User: The target is the bacterial hydrogenase 2 accessory protein HypG: MCLGIPGKVVELNTKEQWAVIDCLGVRTKVYTPLVMEQIALGDFLMAHAGYAIGKIDVDEAKETLKLLEEISRNDCLF

The starting antibody Fv is: VH: QITLKESGPTLVKPTQTLTLTCTFSGFSSPKWLWLDSWIRQPPGKALEWLALINFNGNNINNPSLKSRLTVTKDTSKNQVVLTMTNMDPVDTATYYCARLEEYFTMEYWGQGTLVTVSS VL: DIQMTQSPSSLSTSVGDRVTITCRASQGSSPYLAWYQQKPGKAPKLLIYEASTLQSGVASRFSGSGSGTDFTFTISSLQPEDVATYFCQQQWLLIYTFGQGTKLEIK

The predicted pose of the binder on its target:
Amino acid sequence: MCLGIPGKVVELNTKEQWAVIDCLGVRTKVYTPLVMEQIALGDFLMAHAGYAIGKIDVDEAKETLKLLEEISRNDCLF
Amino acid sequence: QITLKESGPTLVKPTQTLTLTCTFSGFSSPKWLWLDSWIRQPPGKALEWLALINFNGNNINNPSLKSRLTVTKDTSKNQVVLTMTNMDPVDTATYYCARLEEYFTMEYWGQGTLVTVSS
Amino acid sequence: DIQMTQSPSSLSTSVGDRVTITCRASQGSSPYLAWYQQKPGKAPKLLIYEASTLQSGVASRFSGSGSGTDFTFTISSLQPEDVATYFCQQQWLLIYTFGQGTKLEIK
Repeated sequence: MCLGIPGKVVELNTKEQWAVIDCLGVRTKVYTPLVMEQIALGDFLMAHAGYAIGKIDVDEAKETLKLLEEISRNDCLF
Repeated sequence: QITLKESGPTLVKPTQTLTLTCTFSGFSSPKWLWLDSWIRQPPGKALEWLALINFNGNNINNPSLKSRLTVTKDTSKNQVVLTMTNMDPVDTATYYCARLEEYFTMEYWGQGTLVTVSS
Repeated sequence: DIQMTQSPSSLSTSVGDRVTITCRASQGSSPYLAWYQQKPGKAPKLLIYEASTLQSGVASRFSGSGSGTDFTFTISSLQPEDVATYFCQQQWLLIYTFGQGTKLEIK
């Protein structure tokens, strides 16, 4: 089971409802049907199982990354 | 320990607006994993998904119901609210709230509340 | 919109029999297929997610299989407590669609 992974939006396709997020140098495509209208390049998204589940601010992203560095690099798609 | 409870009126008149509240308790998982949903079921008929909402209040409504649905979330009260406009007798159903944590399926369900729309 | 068609719409069989219910999607778009059990007056209960994964605490006589547009739900040996209506459900891009349901009764 993967925990949610924060990632910075580096590519966006609003018509097809996906984004590419960067988490610690690893880039992953995630679908964005929940947040499509509220995201832009450079925003941070929380992703899980191929979906962006919500937009988070920079401070929330930093806290999550600290907690997940050991775990998510070893256990998640990122 | 985990509970979901729907509350609101059980009888509305045609053209009125329905407002239902779901109150969640007993969950210990991180809030950003919480995707919440409303589903309805007319008596003796199939389940119909209505809407999904995330921890930030972003939502997706069933396209077949167009703009009749509004879903909002009050994280401080552990509540999600469904508003459905222009009620009609065909909207008579049991309304359920649900939470979808890990696998994007409705793992946790409320007991449901029957809403009757009388002509 | 993806439409889900279940077969049969109702089924009456004996304790110990193998039960098979099928669900067909109008488009083969997603592996995210779930099966629910609903008893009268109760909320649905999730049995199977991702087509074939058994939810925790669910009896091993329940199973699911399939991919693309065709999915199958099986009870290997019907028990009296399995009398219920069974629903399939698919999602794509977080839009959810349920099948019409299959009412299961014991002769």

Where does it sit on the target?

Model: It covers strand residues including His48, Tyr51 and Ile53, plus the loop bearing Pro33 and Leu34. Antibody residues take the prefix H: or L: for heavy or light, numbered sequentially along each chain; target residues take none. All structures are modelled, and every binding outcome is predicted from them rather than measured.

User: What does H:Y103G do in CDR-H3?

Model: H:Tyr103 has no stable contact with the target. With glycine, predicted affinity rises, and this mutant becomes the parent sequence. The H:Gly103 backbone hydrogen-bonds to His48, replacing a bond from H:Glu102, while H:Asn54 and H:Asn58 settle against Leu34. Glycine probably lets the loop adopt a shape that presents its backbone to the histidine.

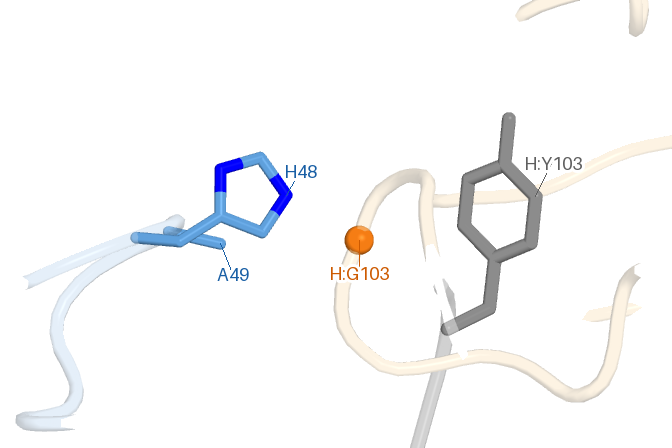
H:Y103G beside His48 and Ala49, with the old side chain gray, the new residue orange and target residues blue. Dashes in these pictures mark polar contacts in a single prediction; the description keeps to bonds found in a majority of the models.

User: What about H:F55L in CDR-H2?

Model: H:Phe55 lies against Ile53, Gly54 and Ile56. The mutant ranks worse than the parent sequence. Leucine finds no lasting contact, and H:Asn56 loses its hydrogen bond to the Lys55 backbone, although other heavy-chain residues gain some packing. The broad ring seems to cover this strand in a way leucine cannot.

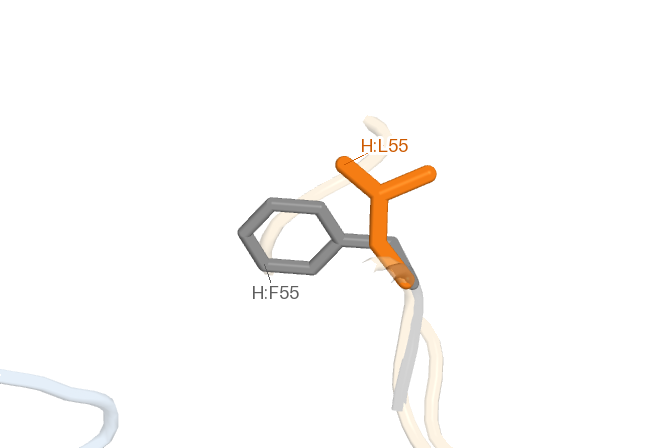
H:F55L, with the parent laid onto the new pose and no target residue near enough to draw.

User: And H:N58K?

Model: H:Asn58, also in CDR-H2, touches Leu34 and Met36 and hydrogen-bonds to the Met36 backbone. Predicted affinity falls with lysine. It rests against Gln38 instead, and is probably too long to reproduce the amide's close fit to this loop.

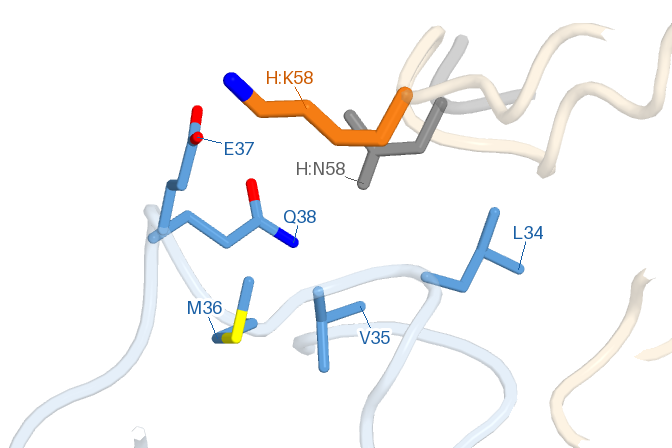
H:N58K beside the target stretch from Leu34 to Gln38.

User: How does H:F55P fare?

Model: This mutation replaces the ring covering Ile53, Gly54 and Ile56, and it ranks worse. Proline makes no consistent contact, and the bonds from H:Asn56 to Lys55 and from L:Tyr32 to Ala49 disappear. As with leucine, the missing ring is the likely cause, though proline may also constrain the backbone.

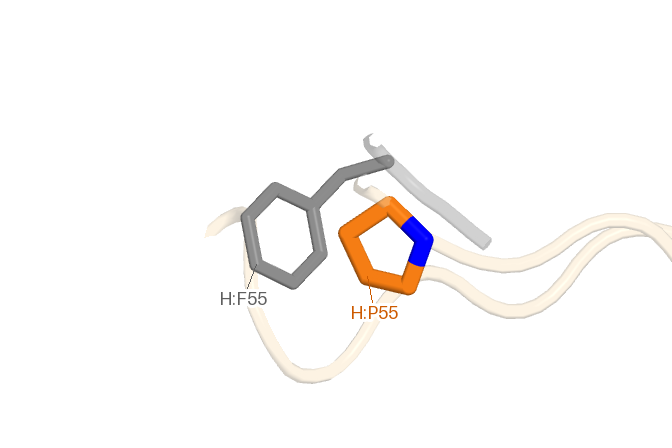
H:F55P, with the parent superimposed on the new pose and no target residue within drawing range.

User: What happens with H:N54D?

Model: H:Asn54 in CDR-H2 sits against Leu34 and hydrogen-bonds to the Ile53 backbone. Predicted affinity falls sharply. No reliable pose emerges, so the new contacts are unknown. A plausible reason is that asparagine donates a hydrogen bond to a backbone carbonyl, which charged aspartate cannot do despite its similar shape.

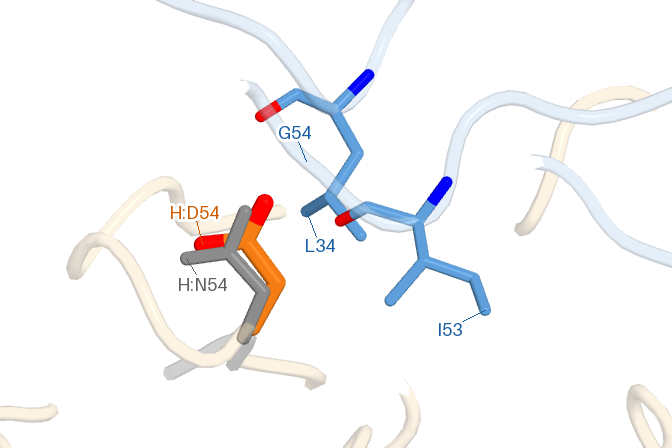
H:N54D laid onto the parent's pose, near Leu34, Ile53 and Gly54.

User: What does H:G103S do?

Model: H:Gly103 bonds to His48 through its backbone. The serine mutant ranks worse. It has no stable target contact, and H:Asn54 and H:Asn58 lose their packing against Leu34. Even a small side chain appears to disturb the loop shape that glycine allows.

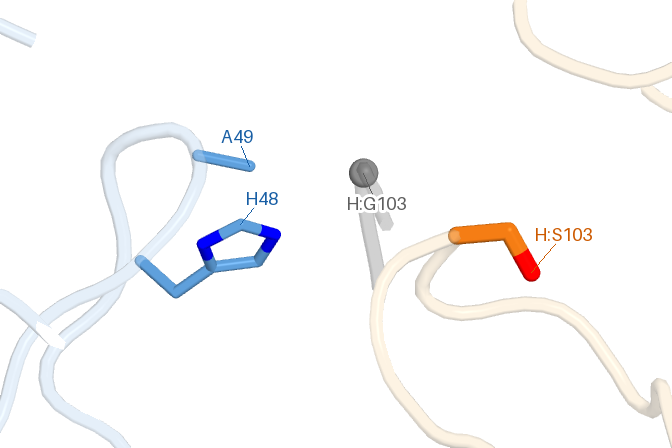
H:G103S with His48 and Ala49.

User: How about H:N58H?

Model: The asparagine fits against Leu34 and Met36, bonding to the latter's backbone. With histidine, predicted affinity falls. The ring touches Val35 and Gln38 instead, suggesting that a bulkier polar group cannot occupy the same niche.

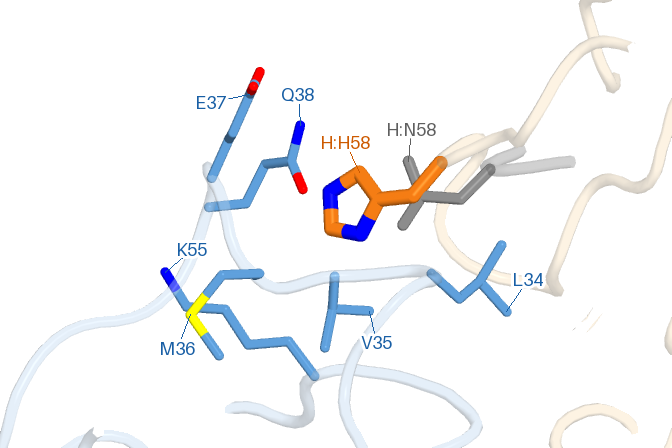
H:N58H with Leu34 through Gln38, and Lys55.

User: And H:F104S in CDR-H3?

Model: H:Phe104 lies against His48, Ala49 and Tyr51. The mutant ranks about the same, so the parent sequence stays. Serine only grazes His48 and Ala49, and L:Tyr32 loses contacts, but new hydrogen bonds link H:Asn58 to Glu37 and the H:Glu102 backbone to His48. These may offset the lost packing.

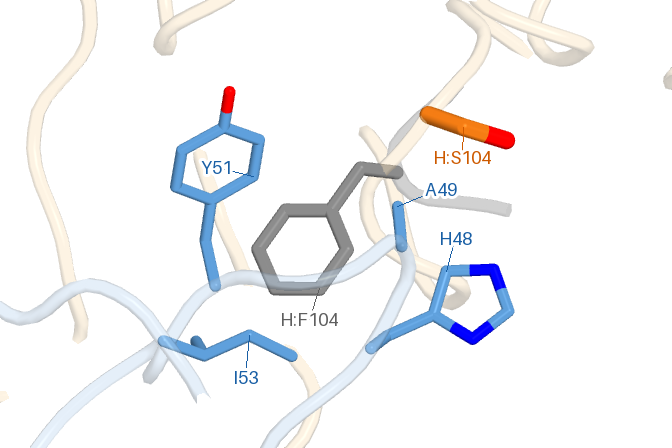
H:F104S among His48, Ala49, Tyr51 and Ile53.

User: What comes of H:N54T?

Model: This removes the amide that touches Leu34 and bonds to the Ile53 backbone. The mutant ranks far worse and has no trustworthy pose. Threonine is neutral, so charge alone cannot explain both mutations here; the position probably needs asparagine's particular reach and hydrogen-bond geometry.

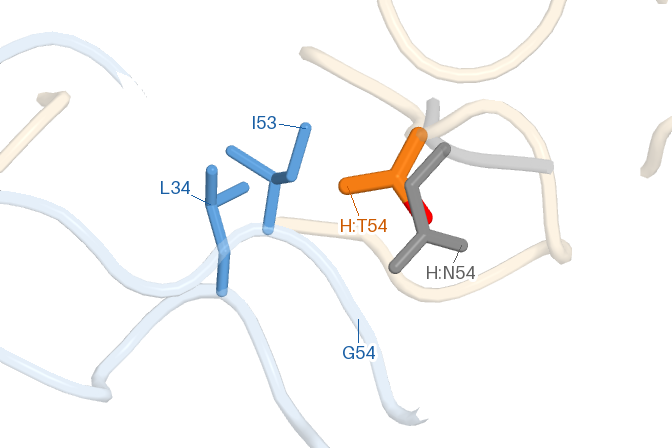
H:N54T near Leu34, Ile53 and Gly54.

User: In the light chain, what does L:Q91D do?

Model: L:Gln91 in CDR-L3 both leans on Tyr51 and hydrogen-bonds to it. Predicted affinity falls. Aspartate keeps a hydrogen bond but loses the packing, while H:Phe55 slips off Ile53 and H:Asn58 loses its packing against Met36. A shorter, charged side chain likely suits this aromatic neighbour less well.

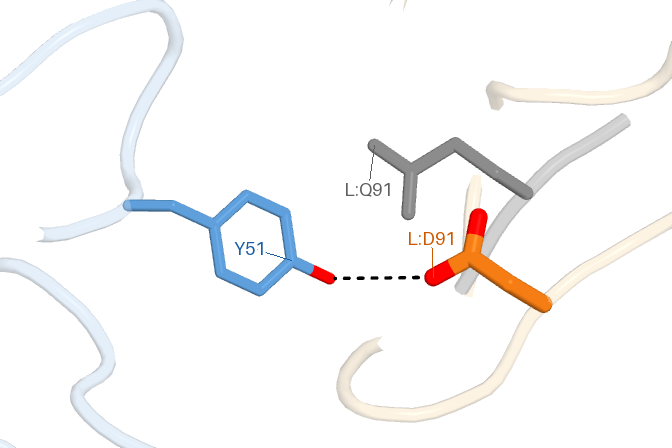
L:Q91D beside Tyr51.

User: What about L:L94I?

Model: L:Leu94 contacts Pro33, Leu34 and Tyr51. Predicted affinity is essentially unchanged, and the mutation is not kept. Isoleucine reaches only Tyr51, but H:Leu52 now meets Leu34 and H:Asn58 bonds to Glu37, which may compensate.

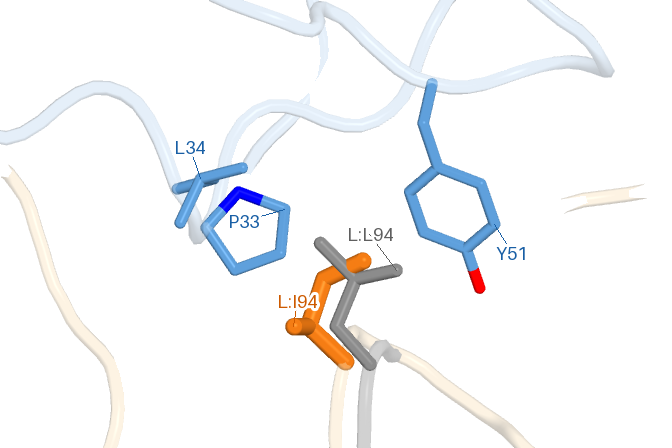
L:L94I with Pro33, Leu34 and Tyr51.

User: And its neighbour, L:L93F?

Model: L:Leu93 rests on Tyr31, and its backbone bonds to Tyr51. This mutant ranks better and becomes the parent sequence. Phenylalanine keeps that bond and spreads across Gln17, Tyr31 and Pro33, while H:Asn58 gains a bond to Glu37. The larger, flat side chain probably covers the tyrosine and proline surface more fully.

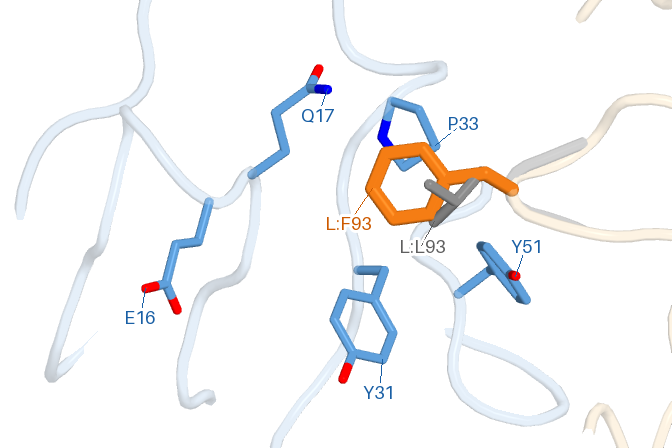
L:L93F with Glu16, Gln17, Tyr31, Pro33 and Tyr51.

User: How does H:N58Y compare?

Model: H:Asn58 now touches Leu34 and Met36 and bonds to Glu37. Tyrosine ranks worse. It lies along Leu34, Val35 and Gln38, while H:Asn56 loses its own bond to Glu37, and H:Glu101 and H:Gly103 lose their backbone bonds to His48. Like lysine and histidine, it seems too large to keep asparagine's fit.

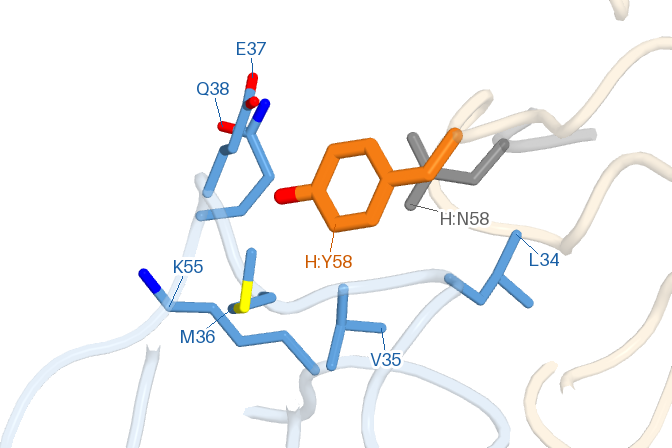
H:N58Y with Leu34 through Gln38, and Lys55.

User: What does H:F104L do?

Model: In the current parent sequence, H:Phe104 contacts His48, Ala49, Tyr51 and Ile53. Predicted affinity rises, and the mutation is carried forward. Leucine keeps all of these except Ile53 and adds nothing, so the contacts do not explain the gain. Since serine roughly matches phenylalanine, the ring may carry a fitting cost that leucine avoids while still supplying a hydrophobic surface.

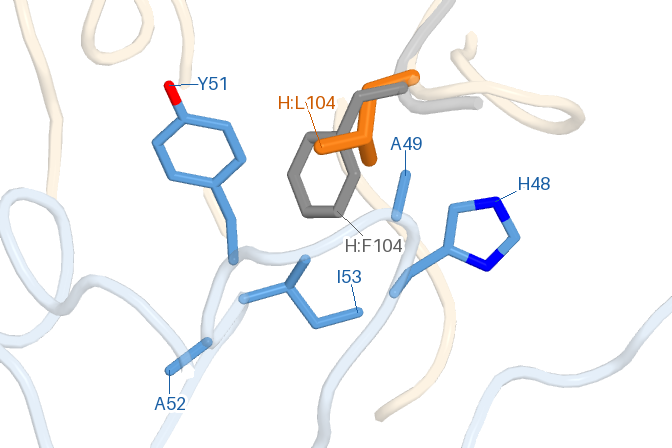
H:F104L among His48, Ala49, Tyr51, Ala52 and Ile53.

User: How about H:E101G?

Model: H:Glu101 in CDR-H3 bonds to His48 through its backbone. The ranking hardly moves, and the parent sequence stands. Glycine only brushes His48, while H:Leu35 gains contact with Ile53. The glutamate side chain apparently contributes little.

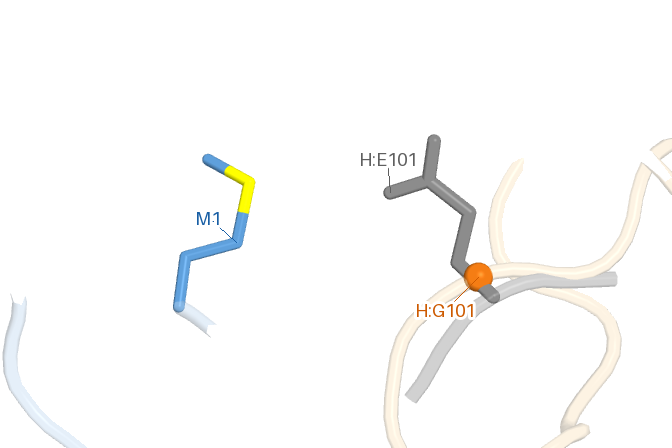
H:E101G with the target's Met1.

User: And L:Y32G in CDR-L1?

Model: L:Tyr32 lies against Ala49 and Tyr51 and bonds to the Ala49 backbone. Predicted affinity stays about level, so tyrosine is retained. Glycine has no lasting contact and nothing replaces the lost ones, which leaves this outcome unexplained.

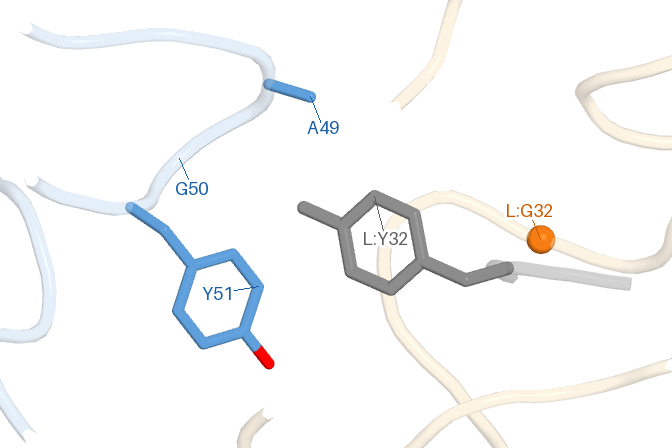
L:Y32G beside Ala49, Gly50 and Tyr51.

User: What happens with H:E107A?

Model: H:Glu107 in CDR-H3 has no consistent target contact. The mutant ranks about equal to the parent sequence and is not adopted. Alanine is likewise out of contact, though H:Leu35 picks up Ile53. The position is probably too far from the target to matter much.

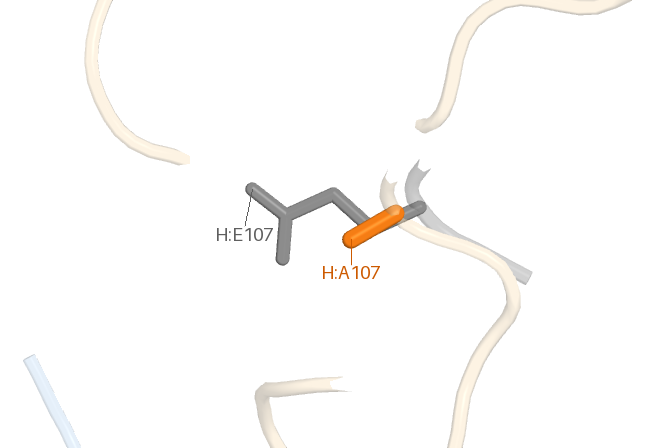
H:E107A, with no target residue close enough to show.

User: What about H:G103D?

Model: The glycine's backbone is bonded to His48. With aspartate, predicted affinity falls. That bond disappears, although H:Glu102 now leans on His48, and CDR-H1 loses contacts with the helical residues Glu63, Thr64 and Leu67. Tyrosine, serine and aspartate all trail glycine, suggesting that this loop fits best with no side chain here.

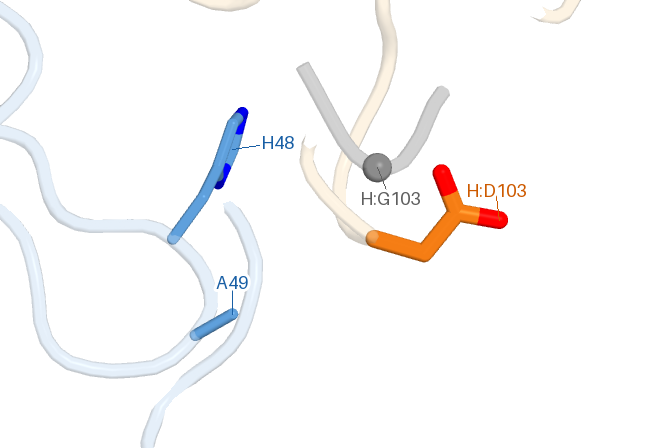
H:G103D with His48 and Ala49.

User: Which design ranks best overall?

Model: The one carrying H:Y103G, H:F104L and L:L93F. It ranks far better than the start, and its interface is confidently predicted. Its sequence is: VH: QITLKESGPTLVKPTQTLTLTCTFSGFSSPKWLWLDSWIRQPPGKALEWLALINFNGNNINNPSLKSRLTVTKDTSKNQVVLTMTNMDPVDTATYYCARLEEGLTMEYWGQGTLVTVSS VL: DIQMTQSPSSLSTSVGDRVTITCRASQGSSPYLAWYQQKPGKAPKLLIYEASTLQSGVASRFSGSGSGTDFTFTISSLQPEDVATYFCQQQWFLIYTFGQGTKLEIK

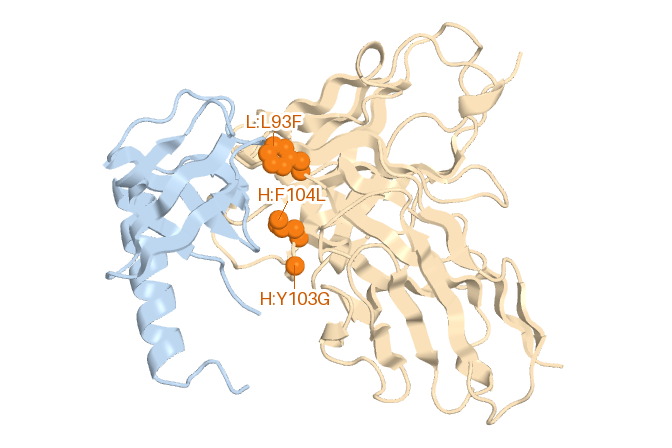
The whole final complex, with the target pale blue, the antibody pale orange and side chains that differ from the start as orange spheres.

User: What does this target want from a binder?

Model: In CDR-H2, the predictions most strongly favor H:Asn54, whose amide meets the Ile53 backbone. They also favor the aromatic H:Phe55 over Gly54 and Ile56, and the compact, polar H:Asn58 beside Leu34, Met36 and Glu37. In CDR-H3, they prefer H:Gly103 offering its backbone to His48, and the medium-sized hydrophobic H:Leu104 against His48, Ala49 and Tyr51. In CDR-L3, they prefer the L:Phe93 ring over Tyr31 and Pro33, and neutral L:Gln91 against Tyr51.

The single mutations tried at H:Glu101, H:Glu107, L:Tyr32 and L:Leu94 barely alter predicted affinity, so a modelled contact is not always a needed one. The predictions argue against aspartate or threonine in place of H:Asn54, losing the H:Phe55 ring, enlarging H:Asn58, giving H:Gly103 a side chain, and swapping L:Gln91 for a short acid.